Mutating a minibinder against an ATPase from Thermococcus sp.

The target was an ATPase from Thermococcus sp.

Target sequence: MGVYIFKPEDLIRYGSARPEQMELLKEEILAKRDVLIAGTSRSGKTKLVEALLHYVPEDWKVAVVTAYGEFKPFRKNIEVIDTAFDQRGTDERTDEVIGKLKSLKPDYVVIDTLHTISVPRVLDELIDDYAFIVTSLAMSNDLKAETMHWLGIYENTFNRFDVLVELSRDWRTGMKKINRIYRIKDGELIPVT

Starting binder sequence: SKEERKELLIDSIISYAYAAVFNYSMYKEYTAKGDDPEAVERYLKELKETLETIKEIIKELNQ

Folding the sequences together gives this model.
Amino acid sequence: MGVYIFKPEDLIRYGSARPEQMELLKEEILAKRDVLIAGTSRSGKTKLVEALLHYVPEDWKVAVVTAYGEFKPFRKNIEVIDTAFDQRGTDERTDEVIGKLKSLKPDYVVIDTLHTISVPRVLDELIDDYAFIVTSLAMSNDLKAETMHWLGIYENTFNRFDVLVELSRDWRTGMKKINRIYRIKDGELIPVT
Amino acid sequence: SKEERKELLIDSIISYAYAAVFNYSMYKEYTAKGDDPEAVERYLKELKETLETIKEIIKELNQ
């Protein structure tokens, strides 16, 4: 059984995303905007990343920082940097990731791991150099505070992001969807679709 | 299937457990600061609601 890689049309077909939501995200990706993806399900956030990476031009370089082999590359322009708990501490793993990213000089960096590296150290070092897609846990009514909490970032770093995508999963039905997309402006979440 | 439903319920419990940890952490942080009693009340209320949802899910899981 092969691993199916989610495409934008899959999210629309399954009702997980509206066409206008995906068109907005396509425009943001092509403009190299910095995107936060906040949600309750690891598989849902990673599937959205897979779909969004289909919008990235094949002549751009993409780095995906992930953990435990959870991301499968589907194009030659995607380099996976896999992180897992080992004998090294978080700082050493973070140093290695930063070094690899500086060597690669990607157009887009995906960070889809919360615990194996210091996300704030990576962002502090590199957010001026590359575009980022970063996933985080969120389920509370305070999306900004919760994403800052789990990522370990402060408001000045949060304000560097352009867009926050809120994912939800209904525990009664199992339905996953993009609940809302927000523009981040002056520390505020402004709903746009 | 019954197995698929069980997996969804367990995943949901874990998701709400993370939300509870966040809400408790914020409750403790704002309590220690002491300068925003509305935030303290808000996070405590959200923590309680999160725990009630977990209780509902556990009730179904045990059926």

All structures and effects on binding described here were computed, and none was tested by experiment.

1. Upon the mutations R5P and F22I, both in the binder's first helix, the complex was predicted to form far less readily. R5 had hydrogen-bonded to the backbone of target W171 and R172, while F22 had rested against target S140, A145, E146, H149 and W150. The variant could not be placed reliably on the target. Proline may have distorted the helix, or isoleucine may have replaced the ring poorly. The starting design remained the incumbent, the best so far.

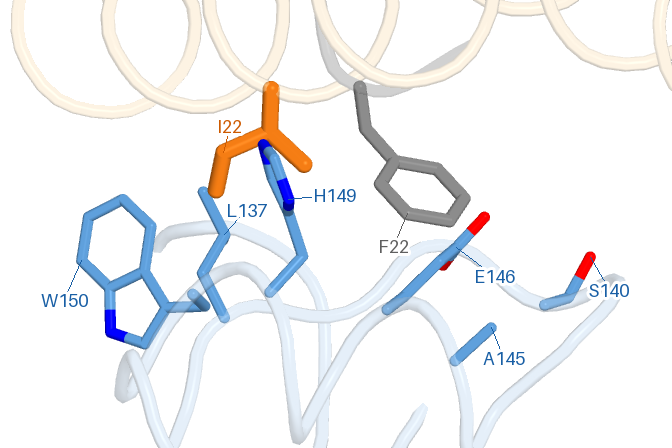
F22I is shown with target L137, S140, A145, E146, H149 and W150, the old side chain in gray, the new in orange and the target residues in blue. Here and below, any dashes link polar atoms that lie close in one sampled model; the discussion ignores those that don't recur across predictions.

2. Once S15D and A19K were made in the first helix and E60V in the second, the predicted interaction stayed about as strong as the incumbent's. D15 kept the serine's contact with target T40 and added hydrogen bonds to S41 and a salt bridge to R169. K19, like the alanine, lay against target M139, and V60 settled onto target W171, which E60 had only grazed. Binder R5 and L8 each lost some packing, but the contacts did not clearly explain the lack of gain. The mutations were not kept.

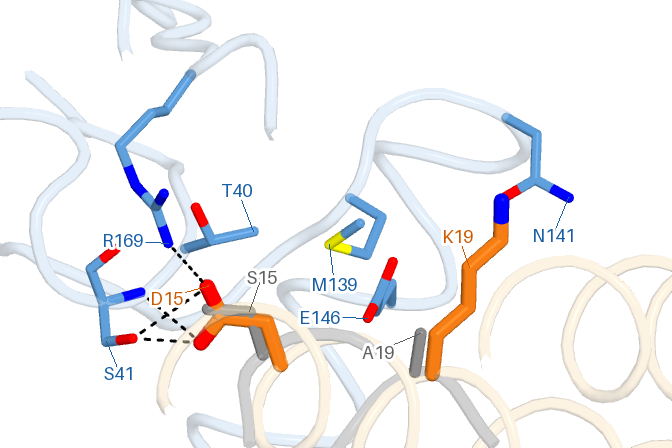
S15D and A19K are shown with target T40, S41, M139, N141, E146 and R169.

3. Applied to the incumbent, L9F in the first helix and Y43W in the second were predicted to be detrimental to binding and were dropped. F9 extended the leucine's contact with target W171 to R172, whereas W43 leaned on target D142 without the tyrosine's hydrogen bond. Binder R5 also lost its hold on target W171 and R172. The lost hydrogen bonds may have outweighed the additions, which included a salt bridge from binder E60 to target R172.

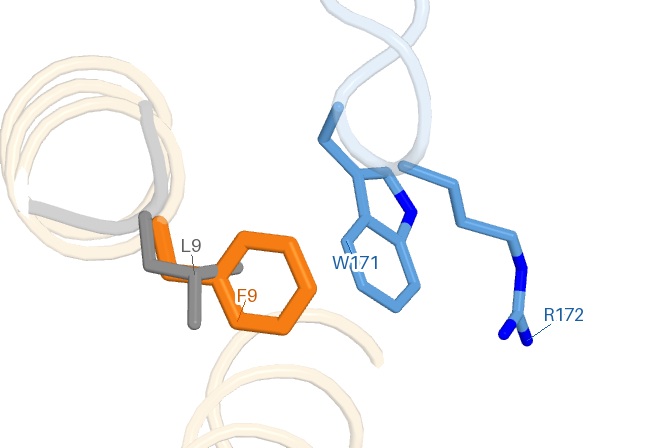
L9F is shown with target W171 and R172.

4. With R5Y and Y16L in the first helix, the complex was expected to form far less readily, and the incumbent stood. No dependable model of the complex emerged. Y16 had spanned target M139 and W171, side chains well suited to an aromatic partner, so the shorter leucine may have left a gap. Its effect could not be separated from the loss of R5.

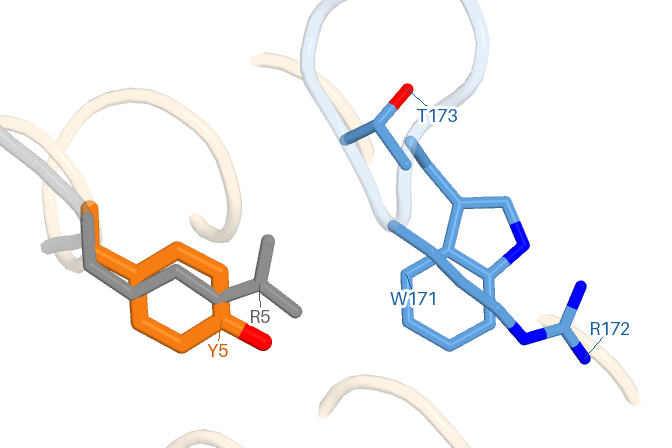
R5Y is shown with target W171, R172 and T173.

5. Once D11P was made in the first helix, with Y43I and E60N in the second, the modeled interaction was severely undermined, leaving no clear binding mode. D11 and E60 had only brushed target R169 and W171, respectively, while Y43 had hydrogen-bonded to target D142. Proline lacks the amide hydrogen that a helix relies on, so a disrupted backbone was one plausible cause. All three were discarded.

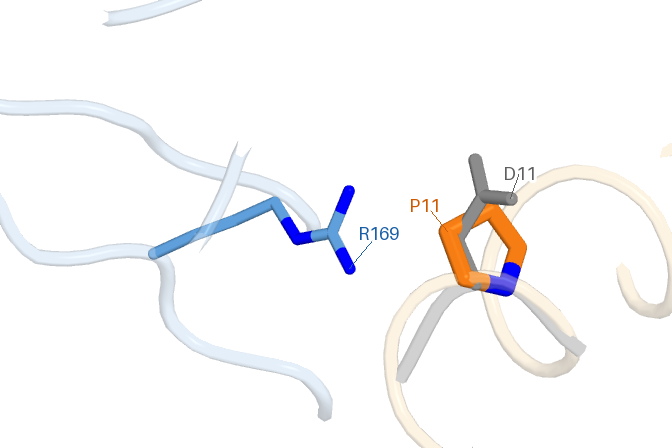
D11P is shown with target R169, the variant superimposed on the incumbent's pose.

6. The pair F22L and E46D, in the first and second helices respectively, was predicted to be detrimental to binding and was not retained. L22 met target L137, A138 and M139 instead of the helical patch of A145, E146, H149 and W150 that the phenyl ring had covered. The shorter D46 kept the hydrogen bond to target N141 but lost the packing against it. Either loss could have accounted for the decline.

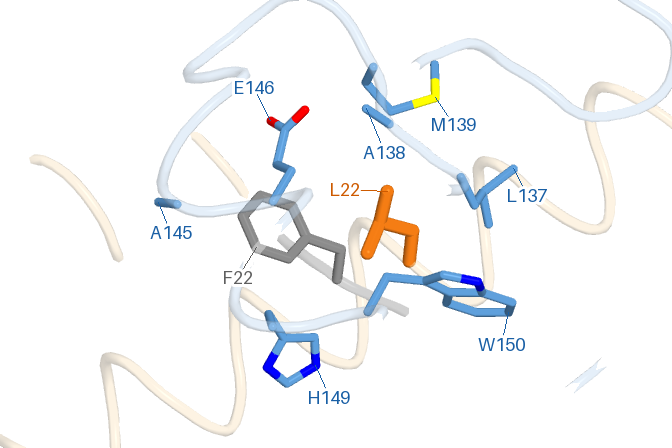
F22L is shown with target L137, A138, M139, A145, E146, H149 and W150.

7. Upon D11P and Y43E, the complex was predicted to form far less readily, and its geometry was uncertain. As in step 5, proline may have broken the first helix. Glutamate would also have put a negative charge where the tyrosine had bonded to the acidic target D142. The incumbent was unchanged.

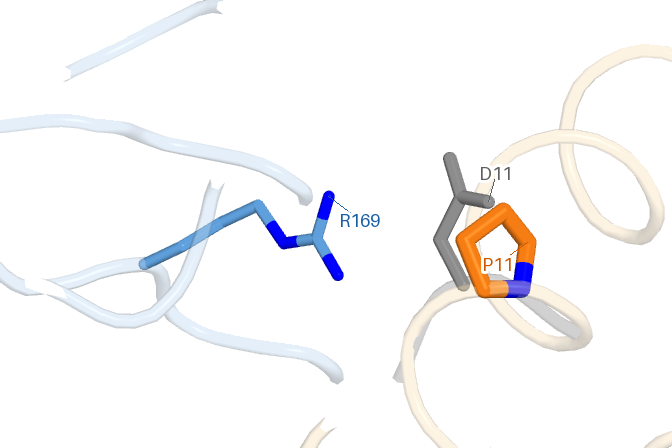
D11P is shown with target R169, the variant overlaid on the incumbent's pose.

8. Once S12D and V21R were made in the first helix and E46Y in the second, the computed interaction was preserved at about the incumbent's level. D12 turned the serine's hydrogen bond with target R169 into a salt bridge and reached W171. R21 found no lasting partner where valine had skimmed target W150, and Y46 lay against target N141 without the former hydrogen bond. Gains and losses may have canceled, and none of the three was adopted.

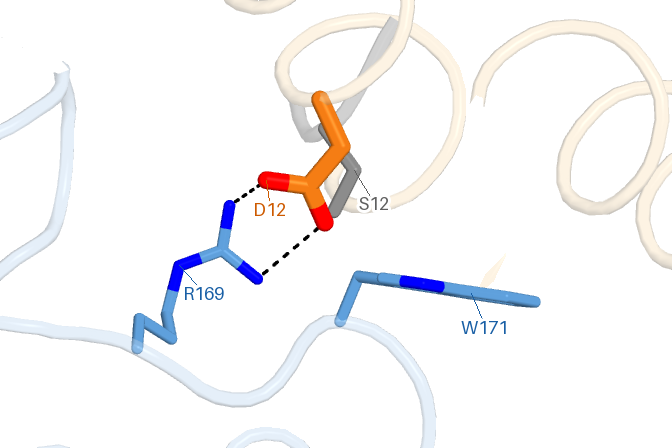
S12D is shown with target R169 and W171.

9. Applied together, R5Y and F22W were predicted to be highly detrimental to binding and were set aside. No trustworthy pose was found. Tryptophan may have been too bulky for the site beside target H149 and W150, but R5Y had also accompanied the large decline in step 4 and could have been responsible.

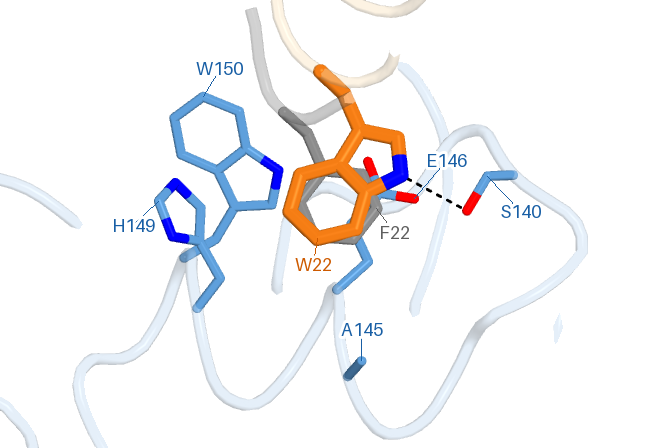
F22W is shown with target S140, A145, E146, H149 and W150.

10. Upon S15D and E60V, the complex was predicted to form more readily, and this variant became the incumbent. Where serine had simply touched target T40, D15 hydrogen-bonded to T40 and S41, contacted M139 and formed a salt bridge with R169. A carboxylate suited this cluster of hydrogen-bond donors and positive charge, while V60 offered target W171 a nonpolar surface. The two contributions were not separated. Step 2 had differed only by including A19K, which apparently offset the gain in that setting.

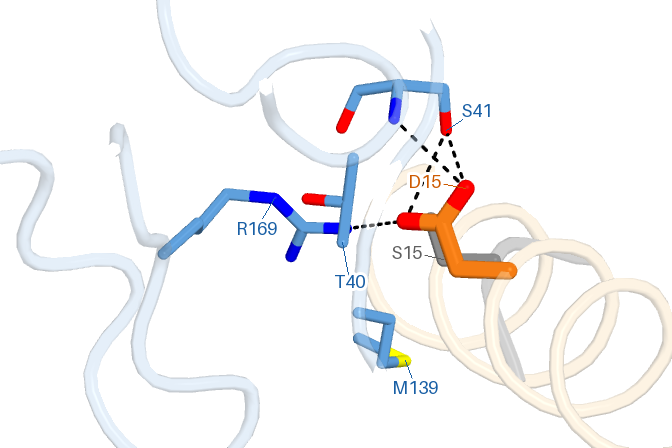
S15D is shown with target T40, S41, M139 and R169.

11. Once L8Q and D15F were made in the first helix, the predicted interaction was greatly weakened, and the binder had no well-defined placement. L8 had made only glancing contact with target R42 and R169. Removal of D15 therefore seemed the likelier cause, since a bulky phenyl ring could make none of its polar bonds to target T40, S41 and R169. Neither mutation was kept.

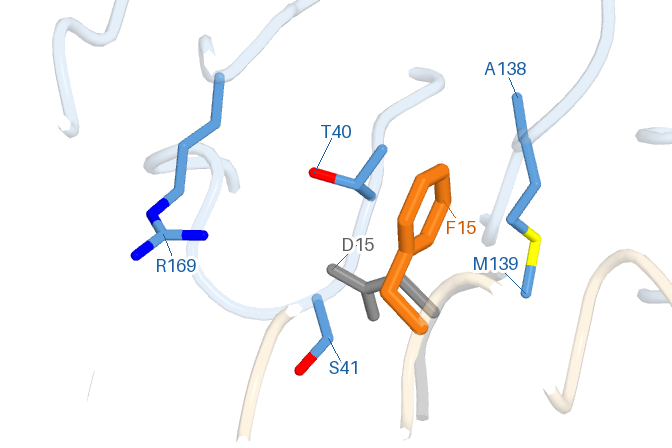
D15F is shown with target T40, S41, A138, M139 and R169.

12. Applied to the incumbent's first helix, Y18R, A19K and N23L were predicted to be highly beneficial for binding, and all were carried forward. R18 kept the tyrosine's contact with target W150 but gave up L137. K19 reached beyond target M139 to S140, which L23, like the asparagine, scarcely touched. Binder E46 gained contact with target S140 and a hydrogen bond to the N141 backbone, and binder L8 settled against target R42. Arginine can pair favorably with a tryptophan ring, but these modest changes did not fully explain so large a gain. Since A19K had not helped in step 2, the benefit probably required Y18R, N23L or both.

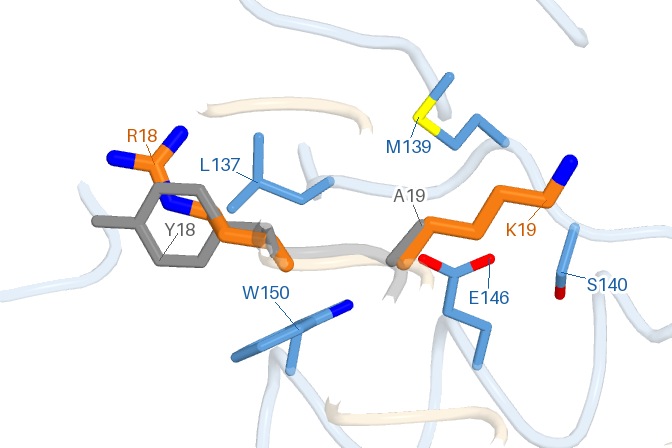
A19K and Y18R are shown with target L137, M139, S140, E146 and W150.

13. With K19E and F22M in the first helix and I57E in the second, the complex was expected to form far less readily than the new incumbent's, and no reliable structure was obtained. The mutations reversed the charge beside target M139 and S140, removed the ring facing the target helix, and replaced a nonpolar partner of target W171 with an acid. Any of these could have mattered, and all were rejected.

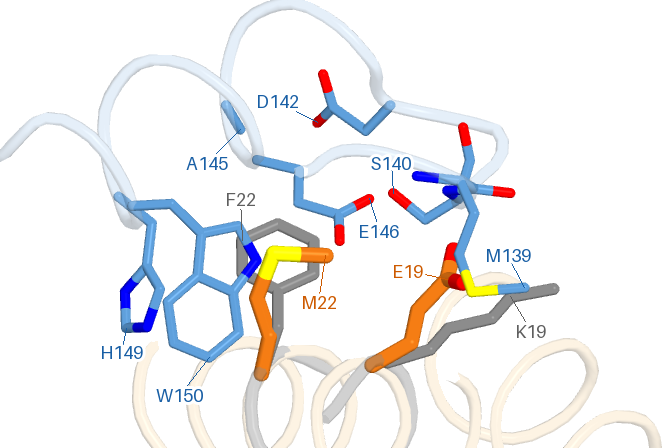
F22M and K19E are shown on the incumbent's pose with target M139, S140, D142, A145, E146, H149 and W150.

14. Once E7Y and F22K were made in the first helix, the modeled interaction was badly undermined, with no convincing bound arrangement. E7 had hardly reached target R42, so suspicion fell mainly on F22K. Despite the nearby acidic target E146, a flexible lysine was probably a poor substitute for a flat ring. The incumbent stood.

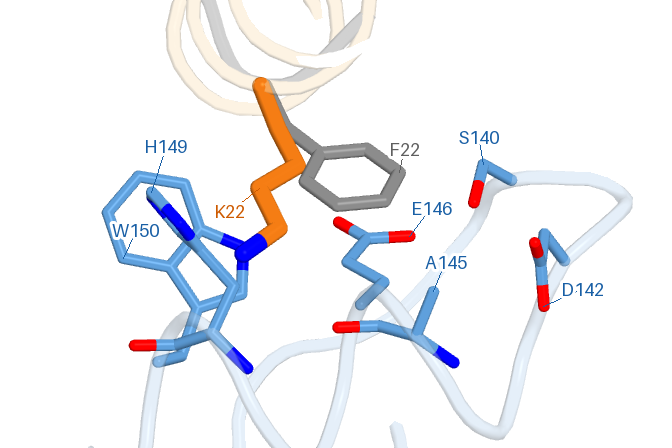
F22K is shown with target S140, D142, A145, E146, H149 and W150.

15. Applied to the incumbent, D11L, K19L and I57S were predicted to be strongly detrimental to binding and were not adopted. The variant's contacts could not be assigned with confidence. In the incumbent, D11 had formed a salt bridge with target R42, K19 had lain along M139 and S140, and I57 had pressed against W171. Leucine could not supply the salt bridge, nor serine the nonpolar bulk, though no single cause was isolated.

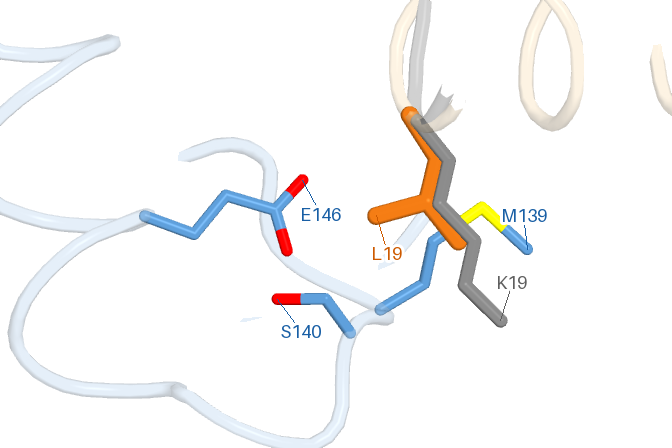
K19L is shown on the incumbent's pose with target M139, S140 and E146.

The best design overall came from step 12. It carried S15D, Y18R, A19K, N23L and E60V, had a confidently modeled interface, and was predicted to bind far better than the start.

Final binder sequence: SKEERKELLIDSIIDYARKAVFLYSMYKEYTAKGDDPEAVERYLKELKETLETIKEIIKVLNQ

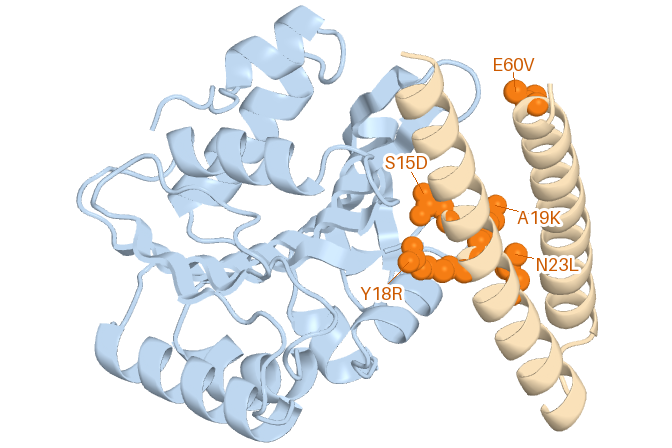
The final complex is shown with the target in pale blue, the binder in pale orange and the side chains that differ from the start as orange spheres.

The predictions favored a binder that surrounded target W171 with largely nonpolar surface, from L9, Y16, T53, I57 and V60, and set a phenylalanine at position 22 against the target helix bearing A145, E146 and H149. They also favored aspartate at position 15, beside target T40 and S41, and the combination of R18, K19 and L23 near target W150, M139 and S140. Polar pairs completed the interface, joining binder D11, S12, Y43, E46 and E56 to target R42, R169, D142, N141 and R172, respectively. The predictions disfavored proline in the first helix, an aromatic ring at position 15, polar residues at position 57, and every replacement tried for F22 or Y43, although each was examined only alongside other mutations.